# Antibody Fv variants against a RelE/ParE family toxin

The target is a bacterial type II toxin-antitoxin system RelE/ParE family toxin: MTQAWQVVFYELPSGRCPVAEFITAQSKSDQALILAELDELQAFGPFPRGNKLRPLRGRLWELRFRGSRCPYRFLFFRASERKIVVVHAFCKQSRKTPQRDLELALRRMREYLSRN

The starting Fv, numbered sequentially along each chain: VH: DVQLQESGPSLVKPSQTLSLTCSVTGDSGGRDNWSWIRKFPGNRLEYMGYVYGPDYKDYNPSLKSRISITRDTSKNQYYLDLNSVTTEDTATYYCANLYDYYWGQGTLVTVSA VL: DIVLTQSPATLSVTPGNSVSLSCRASQSISLDLHWYQQKSHESPRLLIKYASTLQSGIPSRFSGSGSGTDFTLSINSVETEDFGMYFCQQEYTNNYTFGGGTKLEIK

Computed backbone of the complex, before any changes:
């Protein structure tokens, strides 16, 4: 059984990559932490383990972990061909998941799934 | 080409457990999200639940006390167990992948004394 | 649960005419609605995903529109192969629900 998952970042139709922009805006130490967490997601796949991954709505899932600055959230879904498409990332500022972030991620997921 | 085939008994007595198998062939993409849906007489469809990856499951709350969905990845088989059935569980049962929109042919299960 | 109400329950149409089928949600489901066709003794077939995106391989006479609570499936110039059942399905929540169906029949 192949274990080769591919983590990819959603690109806007313009080619801009909001998740990459979010990551590069973080401190060097948090960038390293984020990349290690994404490497783990790629190595073990998008399946629940511990409390790092949880379902949100529809096909959308959340990877969560604490950085030095904030509790990070990376919103993703599983696409065909062993792809994990990360559509949105943010720093959680409140106890509730912001509806705006959820709706943005869902909108990006729908746009991605409408291609091809 | 992905193909899904349901199998199991066509007649089950009340209070017994309804057990069905979904066999998946042709899945070169390695899909890991499989659902069960049933269609009642009168054409009402009901989502029953799904299995995702090795051990994540999510069930329709109305069935949560009676349903179990399991898998054997080595056989590409997915199983539905519905406990304590009544005549109201008479339906055509489908397995499906609702992300890529593949459905099996369906199997009619009648619950009758 | 999100209730999807399809109307009419039965729609009789002469081939060549155009029709519209309605699906109304009990709450806003944004664009998270799919349309299926099911003919006798066949599996459901996806026609439209996310309210308006035509599935690959589906004839262009099918189209979808709507958002929020009101959704429409349109069939321009119905062909004899189009008769059968039509269902809407929401993906807004993880507990998917289906509409009661519209039977499209010849008349």
């Amino acid at each position: 059984m192949t274990q080769a998952w591919q983590v990819v970042f959603y690109e806007l139709p313009s080619g801009r990559c909001p998740v990459a922009e979010f990551i590069t805006a973080q401190s060097k130490s948090d960038q390293a932490l984020i990349l290690a967490e994404l490497d783990e997601l790629q190595a073990f796949g998008p399946f629940p383990r511990g409390n790092k991954l949880r379902p949100l709505r529809g096909r959308l899932w959340e990877l969560r972990f604490r950085g030095s600055r904030c509790p990070y959230r990376f919103l993703f879904f599983r696409a065909s061909e062993r792809k994990i498409v990360v559509v949105h990332a943010f720093c959680k500022q409140s106890r509730k998941t912001p509806q705006r972030d959820l709706e943005l991620a869902l909108r990006r997921m729908r746009e991605y799934l409408s291609r091809n | 080409d992905v193909q899904l085939q349901e199998s199991g008994p066509s007649l089950v007595k009340p209070s017994q457990t309804l057990s069905l198998t979904c066999s998946v062939t042709g899945d070169s993409g390695g899909r890991d999200n499989w659902s069960w849906i049933r269609k009642f007489p009168g054409n009402r469809l009901e989502y029953m639940g799904y299995v995702y990856g090795p051990d994540y499951k999510d069930y329709n709350p109305s069935l949560k006390s009676r349903i179990s969905i399991t898998r054997d990845t080595s056989k590409n088989q997915y199983y539905l167990d519905l406990n304590s059935v009544t005549t109201e569980d008479t339906a055509t049962y489908y397995c499906a992948n609702l992300y890529d929109y593949y459905w099996g042919q369906g199997t009619l299960v009648t619950v009758s004394a | 649960d999100i209730v999807l109400t399809q109307s009419p329950a039965t729609l009789s149409v002469t081939p060549g005419n155009s029709v519209s089928l309605s699906c109304r949600a009990s709450q806003s489901i944004s664009l998270d609605l799919h349309w299926y066709q099911q003919k006798s003794h066949e599996s459901p077939r996806l026609l439209i995903k996310y309210a308006s995106t035509l599935q690959s391989g589906i004839p262009s006479r099918f189209s979808g529109s709507g958002s929020g609570t009101d959704f429409t499936l349109s069939i321009n110039s119905v062909e004899t192969e189009d008769f059968g059942m039509y269902f809407c399905q929401q993906e807004y929540t993880n507990n998917y629900t289906f509409g009661g169906g519209t039977k499209l029949e010849i008349k």

All structures and binding effects described here are computed, not measured.

## Heavy-chain Tyr99→Arg and light-chain Leu31→Tyr/Tyr50→Phe/Tyr92→Ile

Do these replacements make a better or a worse predicted binder than the starting design? A far worse one, so they are dropped.

In CDR-H3, heavy-chain Arg99 keeps the tyrosine's backbone hydrogen bond to target Arg59 but brings two positive charges together, a plausible penalty. Light-chain Ile92 loses a hydrogen bond to target Arg57. Light-chain Tyr31 and Phe50 preserve the packing on target Arg110, and Phe50 also that on target Leu113.

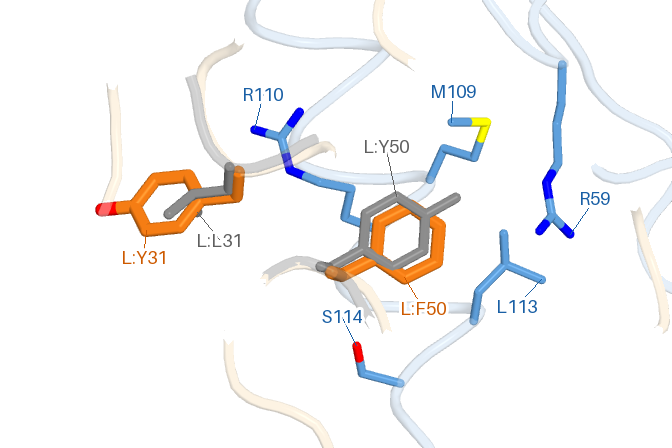
Light-chain Tyr50→Phe/Leu31→Tyr, with old side chains in gray, new ones in orange, and target residues including Arg110 and Leu113 in blue. Throughout, dashed lines are the polar contacts of just the one model drawn; a bond that most other predictions lack is treated as absent in the text.

## Light-chain Tyr50→Arg/Thr53→Pro/Glu91→Asp

Does this trio disrupt the modelled association with the target? Yes, severely, and the starting design stays.

No reliable pose emerges, so only the old contacts offer clues. Arginine at light-chain 50 would face target Arg110, another positive charge. Proline at 53 cannot supply threonine's hydrogen bond to target Ser114, and the shorter aspartate at 91 may not reach target Arg59 for a salt bridge.

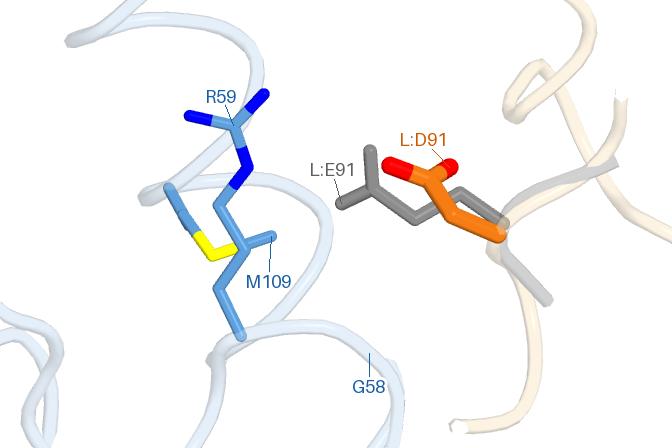
Light-chain Glu91→Asp near target Gly58 and Arg59, overlaid on the earlier design's pose.

## Heavy-chain Gly30→Gln/Tyr52→Phe/Tyr99→Phe and light-chain Tyr92→Ile

Is this variant expected to increase affinity? No; a decrease is expected, and it is set aside.

In CDR-H2, heavy-chain Phe52 still lies against target Phe47 and Trp61 but lacks the hydroxyl that bonded to the backbone of target Pro46. Heavy-chain Gln30 reaches target Glu81, and heavy-chain Phe99 keeps its contacts. Light-chain Ile92 bonds to target Arg57 through its backbone, while light-chain Thr53 loses its bond to target Ser114. No single cause stands out.

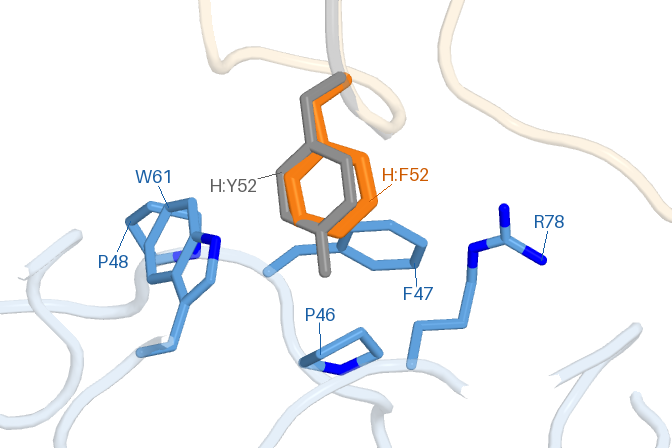
Heavy-chain Tyr52→Phe beside target Pro46, Phe47 and Trp61.

## Heavy-chain Arg31→Thr and light-chain Tyr92→His

Is the predicted binder better or worse with this pair? Better, and the variant becomes the best design so far.

The contacts do not explain the gain. Neither residue at heavy-chain 31 touches the target consistently. In CDR-L3, light-chain His92 only grazes target Arg57 and Gly58, where tyrosine packed against Arg57 and bonded to it. Light-chain Glu91 also loses its packing on target Arg59.

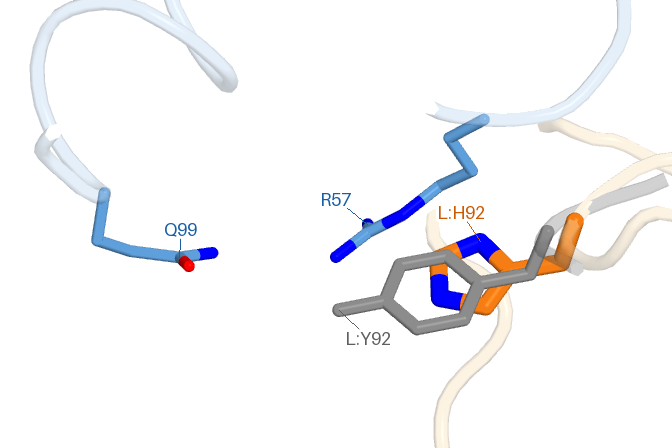
Light-chain Tyr92→His with target Arg57 and Gln99.

## Light-chain Asp32→Phe/Lys49→Phe/Thr53→Ile

Do these replacements disrupt the predicted association? Yes, it falls far below that of the best design so far, and they are discarded.

The variant has no dependable pose. Three polar light-chain side chains become hydrophobic at once: Asp32 had a salt bridge to target Arg110, framework Lys49 bonded to target Asn116 and the backbone of target Leu113, and Thr53 bonded to target Ser114. The combined loss, or the added bulk, may be responsible.

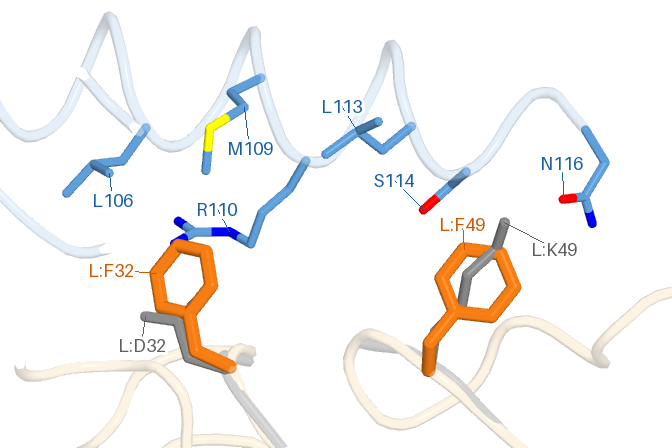
Light-chain Asp32→Phe/Lys49→Phe near target Arg110, Leu113 and Asn116, overlaid on the earlier design's pose.

## Heavy-chain Gly29→Trp and light-chain Tyr50→Glu

Should this pair raise the computed affinity? No; a large decrease is expected, and neither replacement is kept.

The variant cannot be placed with confidence. In CDR-L2, light-chain Tyr50 bonded to target Arg59 and rested on target Arg110 and Leu113. Glutamate complements the arginines' charge but probably cannot replace the ring's broad surface. Tryptophan may also crowd heavy-chain 29, where glycine's backbone bonded to target Arg82.

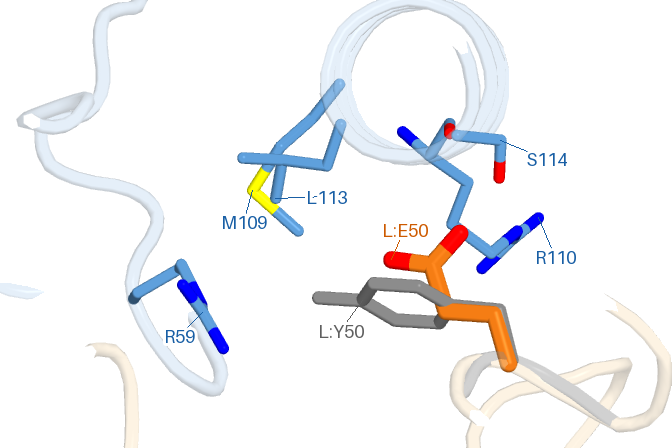
Light-chain Tyr50→Glu near target Arg59, Arg110 and Leu113, overlaid on the earlier design's pose.

## Heavy-chain Tyr52→Gly/Pro54→Ser and light-chain Thr53→Ala

Do these replacements give a better or a worse predicted binder? Neither; it stays comparable, and the best design so far is retained.

Heavy-chain Tyr52 covered target Pro46, Phe47, Pro48 and Trp61, and heavy-chain Pro54 leaned on Phe47. Their successors merely brush Phe47. Light-chain Ala53 touches target Ser114 without a hydrogen bond, light-chain Lys49 gains packing there, and light-chain Tyr50 loses its bond to target Arg59. These losses cost surprisingly little, which suggests that the contacts involved are dispensable here.

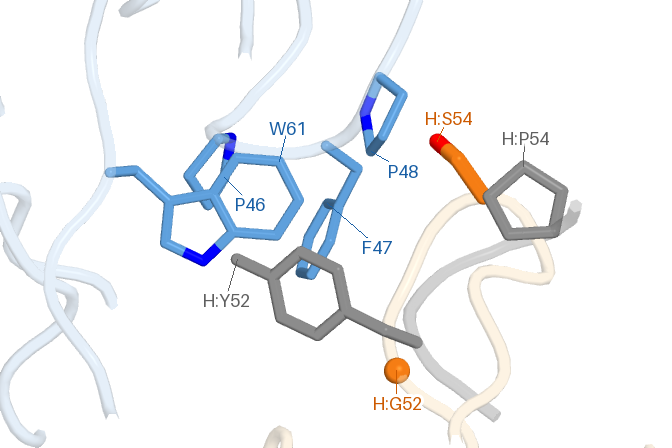
Heavy-chain Tyr52→Gly/Pro54→Ser beside target Pro46, Phe47, Pro48 and Trp61.

## Heavy-chain Gly29→Lys/Tyr50→Phe and light-chain Lys49→Asp

Is the modelled association disrupted in this variant? Yes, heavily, so it goes no further.

Light-chain Asp49, shorter and opposite in charge, loses lysine's bonds to target Leu113 and Asn116, and the bond from light-chain Thr53 to target Ser114 disappears too. That loosening may explain the drop. Heavy-chain Lys29 keeps the backbone bond to target Arg82 and adds contact with target Glu81, while heavy-chain Phe50 gives up only a faint touch on target Trp61.

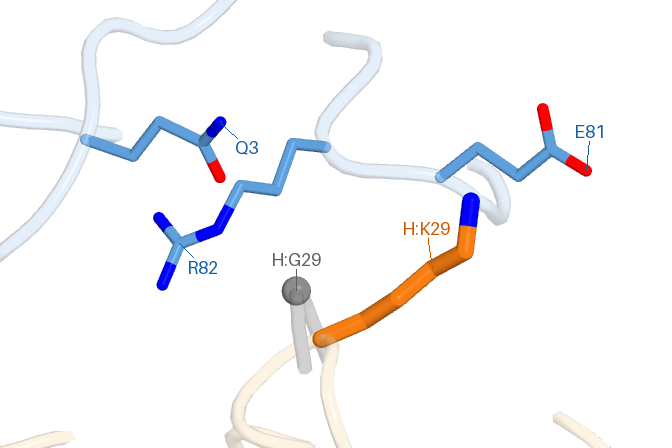
Heavy-chain Gly29→Lys with target Gln3, Glu81 and Arg82.

## Heavy-chain Gly30→Glu and light-chain Ser30→Gly

Is an increase in affinity expected from this pair? No; a decrease is expected, and the best design so far stands.

Heavy-chain Glu30 forms a salt bridge with target Arg82, but neighbouring Gly29 loses its backbone bond to that arginine. In CDR-L1, removing the light-chain Ser30 hydroxyl removes a hydrogen bond to target Arg110. The new salt bridge apparently does not repay the two lost bonds.

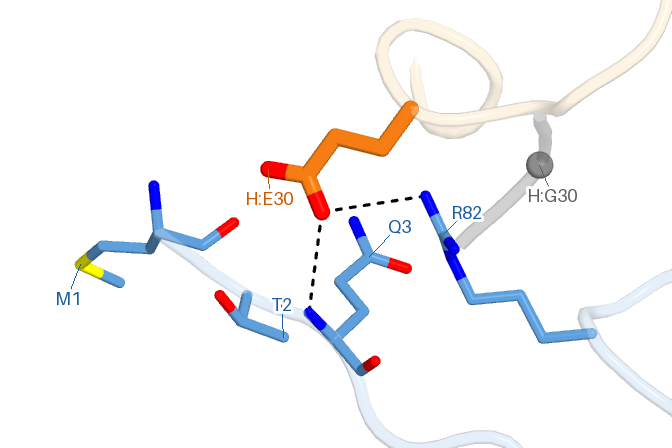
Heavy-chain Gly30→Glu near target Gln3 and Arg82, with the old binder overlaid on the new pose.

## Heavy-chain Gly29→Asp/Gly30→Leu/Thr31→Arg and light-chain Thr93→Asp

Does this set make the predicted binder better or worse? Better, and all four replacements are carried forward.

CDR-H1 appears to settle differently. Heavy-chain Asp29 trades the backbone bond to target Arg82 for a hydrogen bond to target Trp5, and both it and the restored Arg31 lie against target Phe47. Heavy-chain Asp27 now forms a salt bridge with target Arg82, while heavy-chain Leu30 makes no lasting contact. Light-chain Asp93 just grazes target Arg57.

Elsewhere, heavy-chain Tyr99 takes over from heavy-chain Asp32 in packing on target Arg78, light-chain Glu91 regains packing on target Arg59, and heavy-chain Pro54 leaves target Phe47. The rearranged loop is a plausible source of the gain, but no replacement can be credited alone.

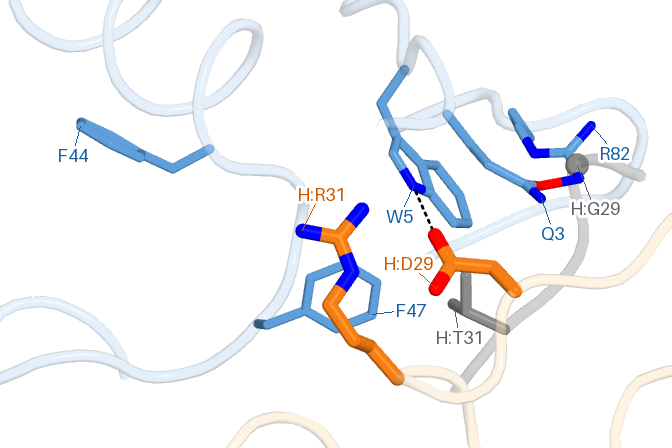
Heavy-chain Gly29→Asp/Thr31→Arg near target Trp5, Phe47 and Arg82, with the old binder overlaid on the new pose.

## Heavy-chain Asp29→Tyr/Asp32→Trp

Do these two aromatics disrupt the computed association? Yes, strongly, and both aspartates stay.

Heavy-chain Trp32 spreads over target Trp5, Phe47 and Arg78 but forfeits the salt bridge to Arg78. Heavy-chain Tyr29 rests on target Arg82, leaving target Trp5 and Phe47. The heavy-chain Asp27 salt bridge and the light-chain Thr53 hydrogen bond also vanish. Near these arginines, added packing seems a poor substitute for negative charge.

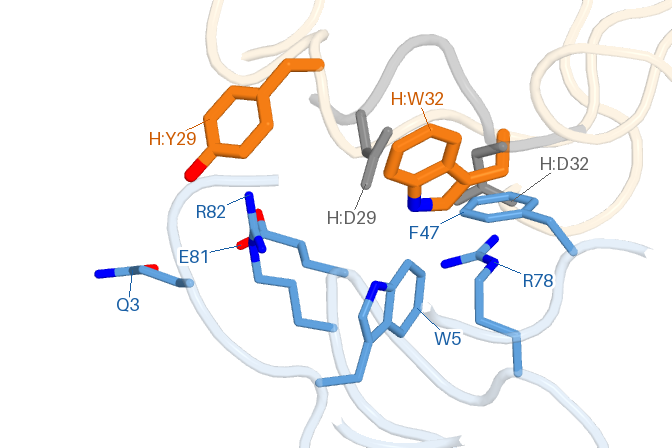
Heavy-chain Asp29→Tyr/Asp32→Trp with target Trp5, Phe47, Arg78 and Arg82.

## Heavy-chain Asp58→Tyr/Tyr99→Phe and light-chain Asp32→Leu

Is this variant expected to increase affinity? Yes, an increase is expected, and it becomes the best design so far.

Light-chain Leu32 exchanges the salt bridge to target Arg110 for packing on target Arg57 and Leu106. Beside it, light-chain Leu31 gains contact with target Leu106 and Arg107, and light-chain Ser30 bonds to target Glu103. Heavy-chain Phe99 keeps its contacts and adds target Gly58, while heavy-chain 58 remains out of steady contact.

A closer fit of CDR-L1 to the target helix may outweigh the losses, which include the light-chain Glu91 salt bridge to target Arg59 and the light-chain Thr53 bond to target Ser114. The three replacements share the credit.

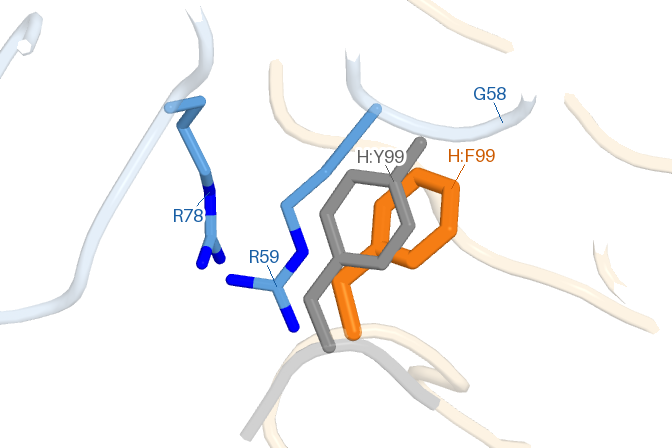
Heavy-chain Tyr99→Phe with target Gly58, Arg59 and Arg78.

## Heavy-chain Asp32→Leu/Tyr52→His and light-chain Leu31→Ile/Leu32→Gln

Is the predicted binder better or worse with these replacements? Far worse, and none is adopted.

No trustworthy pose is found. Leucine at heavy-chain 32 cannot form the salt bridge to target Arg78, and the light-chain changes alter both leucines that lay against target Leu106. Heavy-chain His52 seems a less likely cause, since even glycine was tolerated there in an earlier combination.

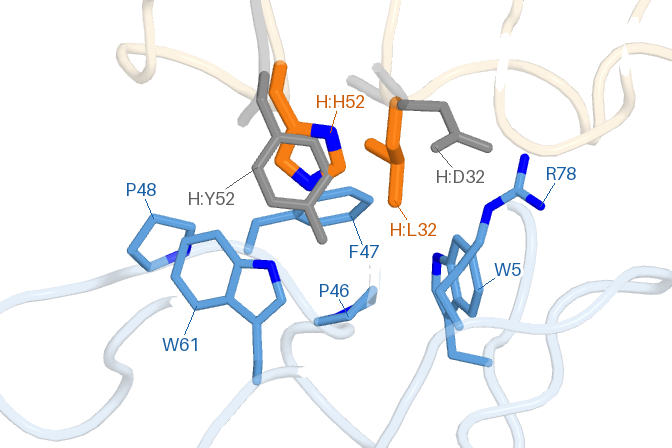
Heavy-chain Asp32→Leu/Tyr52→His near target Phe47, Trp61 and Arg78, overlaid on the earlier design's pose.

## Heavy-chain Tyr101→Phe and light-chain Ser30→Arg

Does this pair disrupt the modelled association? Yes, greatly, and the best design so far is unchanged.

The pose is too uncertain to read. Phenylalanine lacks the hydroxyl with which heavy-chain Tyr101 presumably bonded to target Arg59. Arginine at light-chain 30 could in principle pair with target Glu103, but may be too long for a site where serine already reaches it.

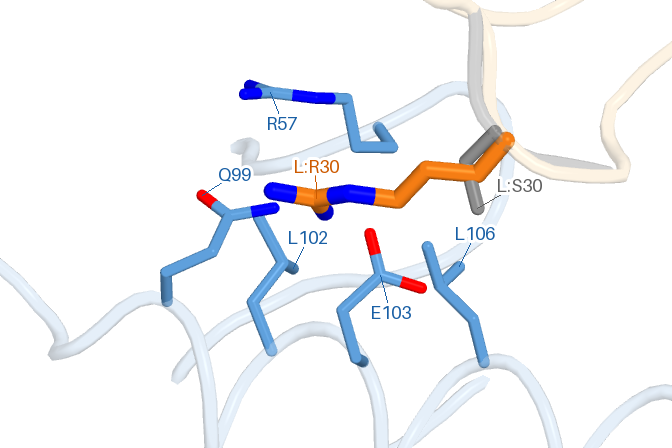
Light-chain Ser30→Arg near target Arg57, Glu103 and Leu106, overlaid on the earlier design's pose.

## Heavy-chain Ser28→Gly/Tyr101→Phe and light-chain Ser30→Thr

Are these replacements expected to increase affinity? No; a large decrease is expected, and they are dropped.

Each costs a hydrogen bond: heavy-chain 28 to target Gln3, heavy-chain 101 to target Arg59, and light-chain 30 to target Glu103. Heavy-chain Asp27 also loses its salt bridge, and light-chain Leu31 comes away from target Leu106 and Arg107. Threonine keeps a hydroxyl, so its extra methyl may disturb the fit, although its effect is not isolated.

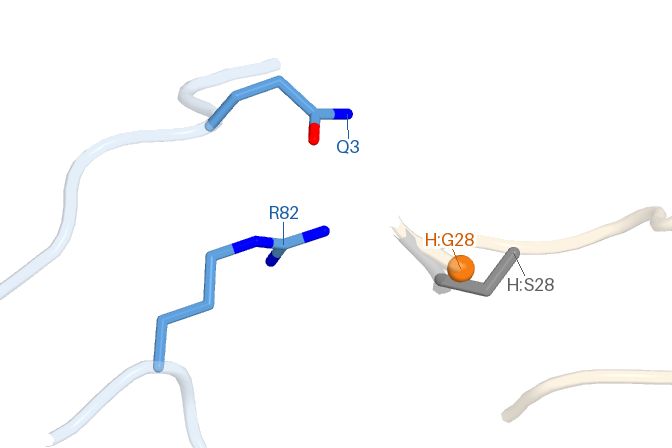
Heavy-chain Ser28→Gly with target Gln3 and Arg82.

## The resulting design and the target's preferences

The best design overall carries heavy-chain Gly29→Asp/Gly30→Leu/Asp58→Tyr/Tyr99→Phe and light-chain Asp32→Leu/Tyr92→His/Thr93→Asp. Its interface is confidently modelled, and it is predicted to bind far better than the starting design.

Its sequence is: VH: DVQLQESGPSLVKPSQTLSLTCSVTGDSDLRDNWSWIRKFPGNRLEYMGYVYGPDYKYYNPSLKSRISITRDTSKNQYYLDLNSVTTEDTATYYCANLFDYYWGQGTLVTVSA VL: DIVLTQSPATLSVTPGNSVSLSCRASQSISLLLHWYQQKSHESPRLLIKYASTLQSGIPSRFSGSGSGTDFTLSINSVETEDFGMYFCQQEHDNNYTFGGGTKLEIK

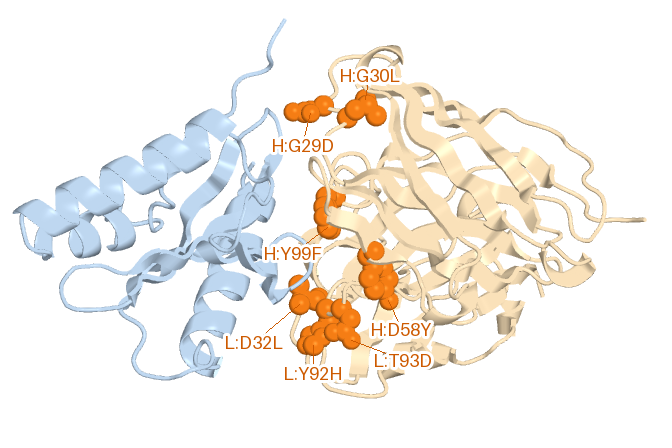
The final complex, with the target in pale blue, the binder in pale orange and side chains that differ from the start as orange spheres.

Because every variant combines replacements, preferences at single positions are inferences. In the heavy chain, the predictions favor aspartates at 27, 32 and 100 to meet target Arg82 and Arg78, and at 29 to bond to target Trp5. Around target Arg59 they favor an uncharged ring at heavy-chain 99 and tyrosine at 101. Heavy-chain Tyr52 and Tyr56 cover target Pro48 and Trp61, though position 52 appears forgiving.

In the light chain, the predictions favor a small hydrogen-bonding serine at 30 for target Glu103, leucines at 31 and 32 against target Leu106, and tyrosine at 50 across target Met109, Arg110 and Leu113. Light-chain Glu91 bonds to the target backbone at Gly58 and Arg59, and His92 now bonds to target Arg57.

The predictions disfavor positive charge at heavy-chain 99, hydrophobic residues in place of heavy-chain Asp32, and removal of the heavy-chain Tyr101 hydroxyl. Every variant that replaces light-chain Ser30, Lys49 or Tyr50 also fares worse, so these are best left in place.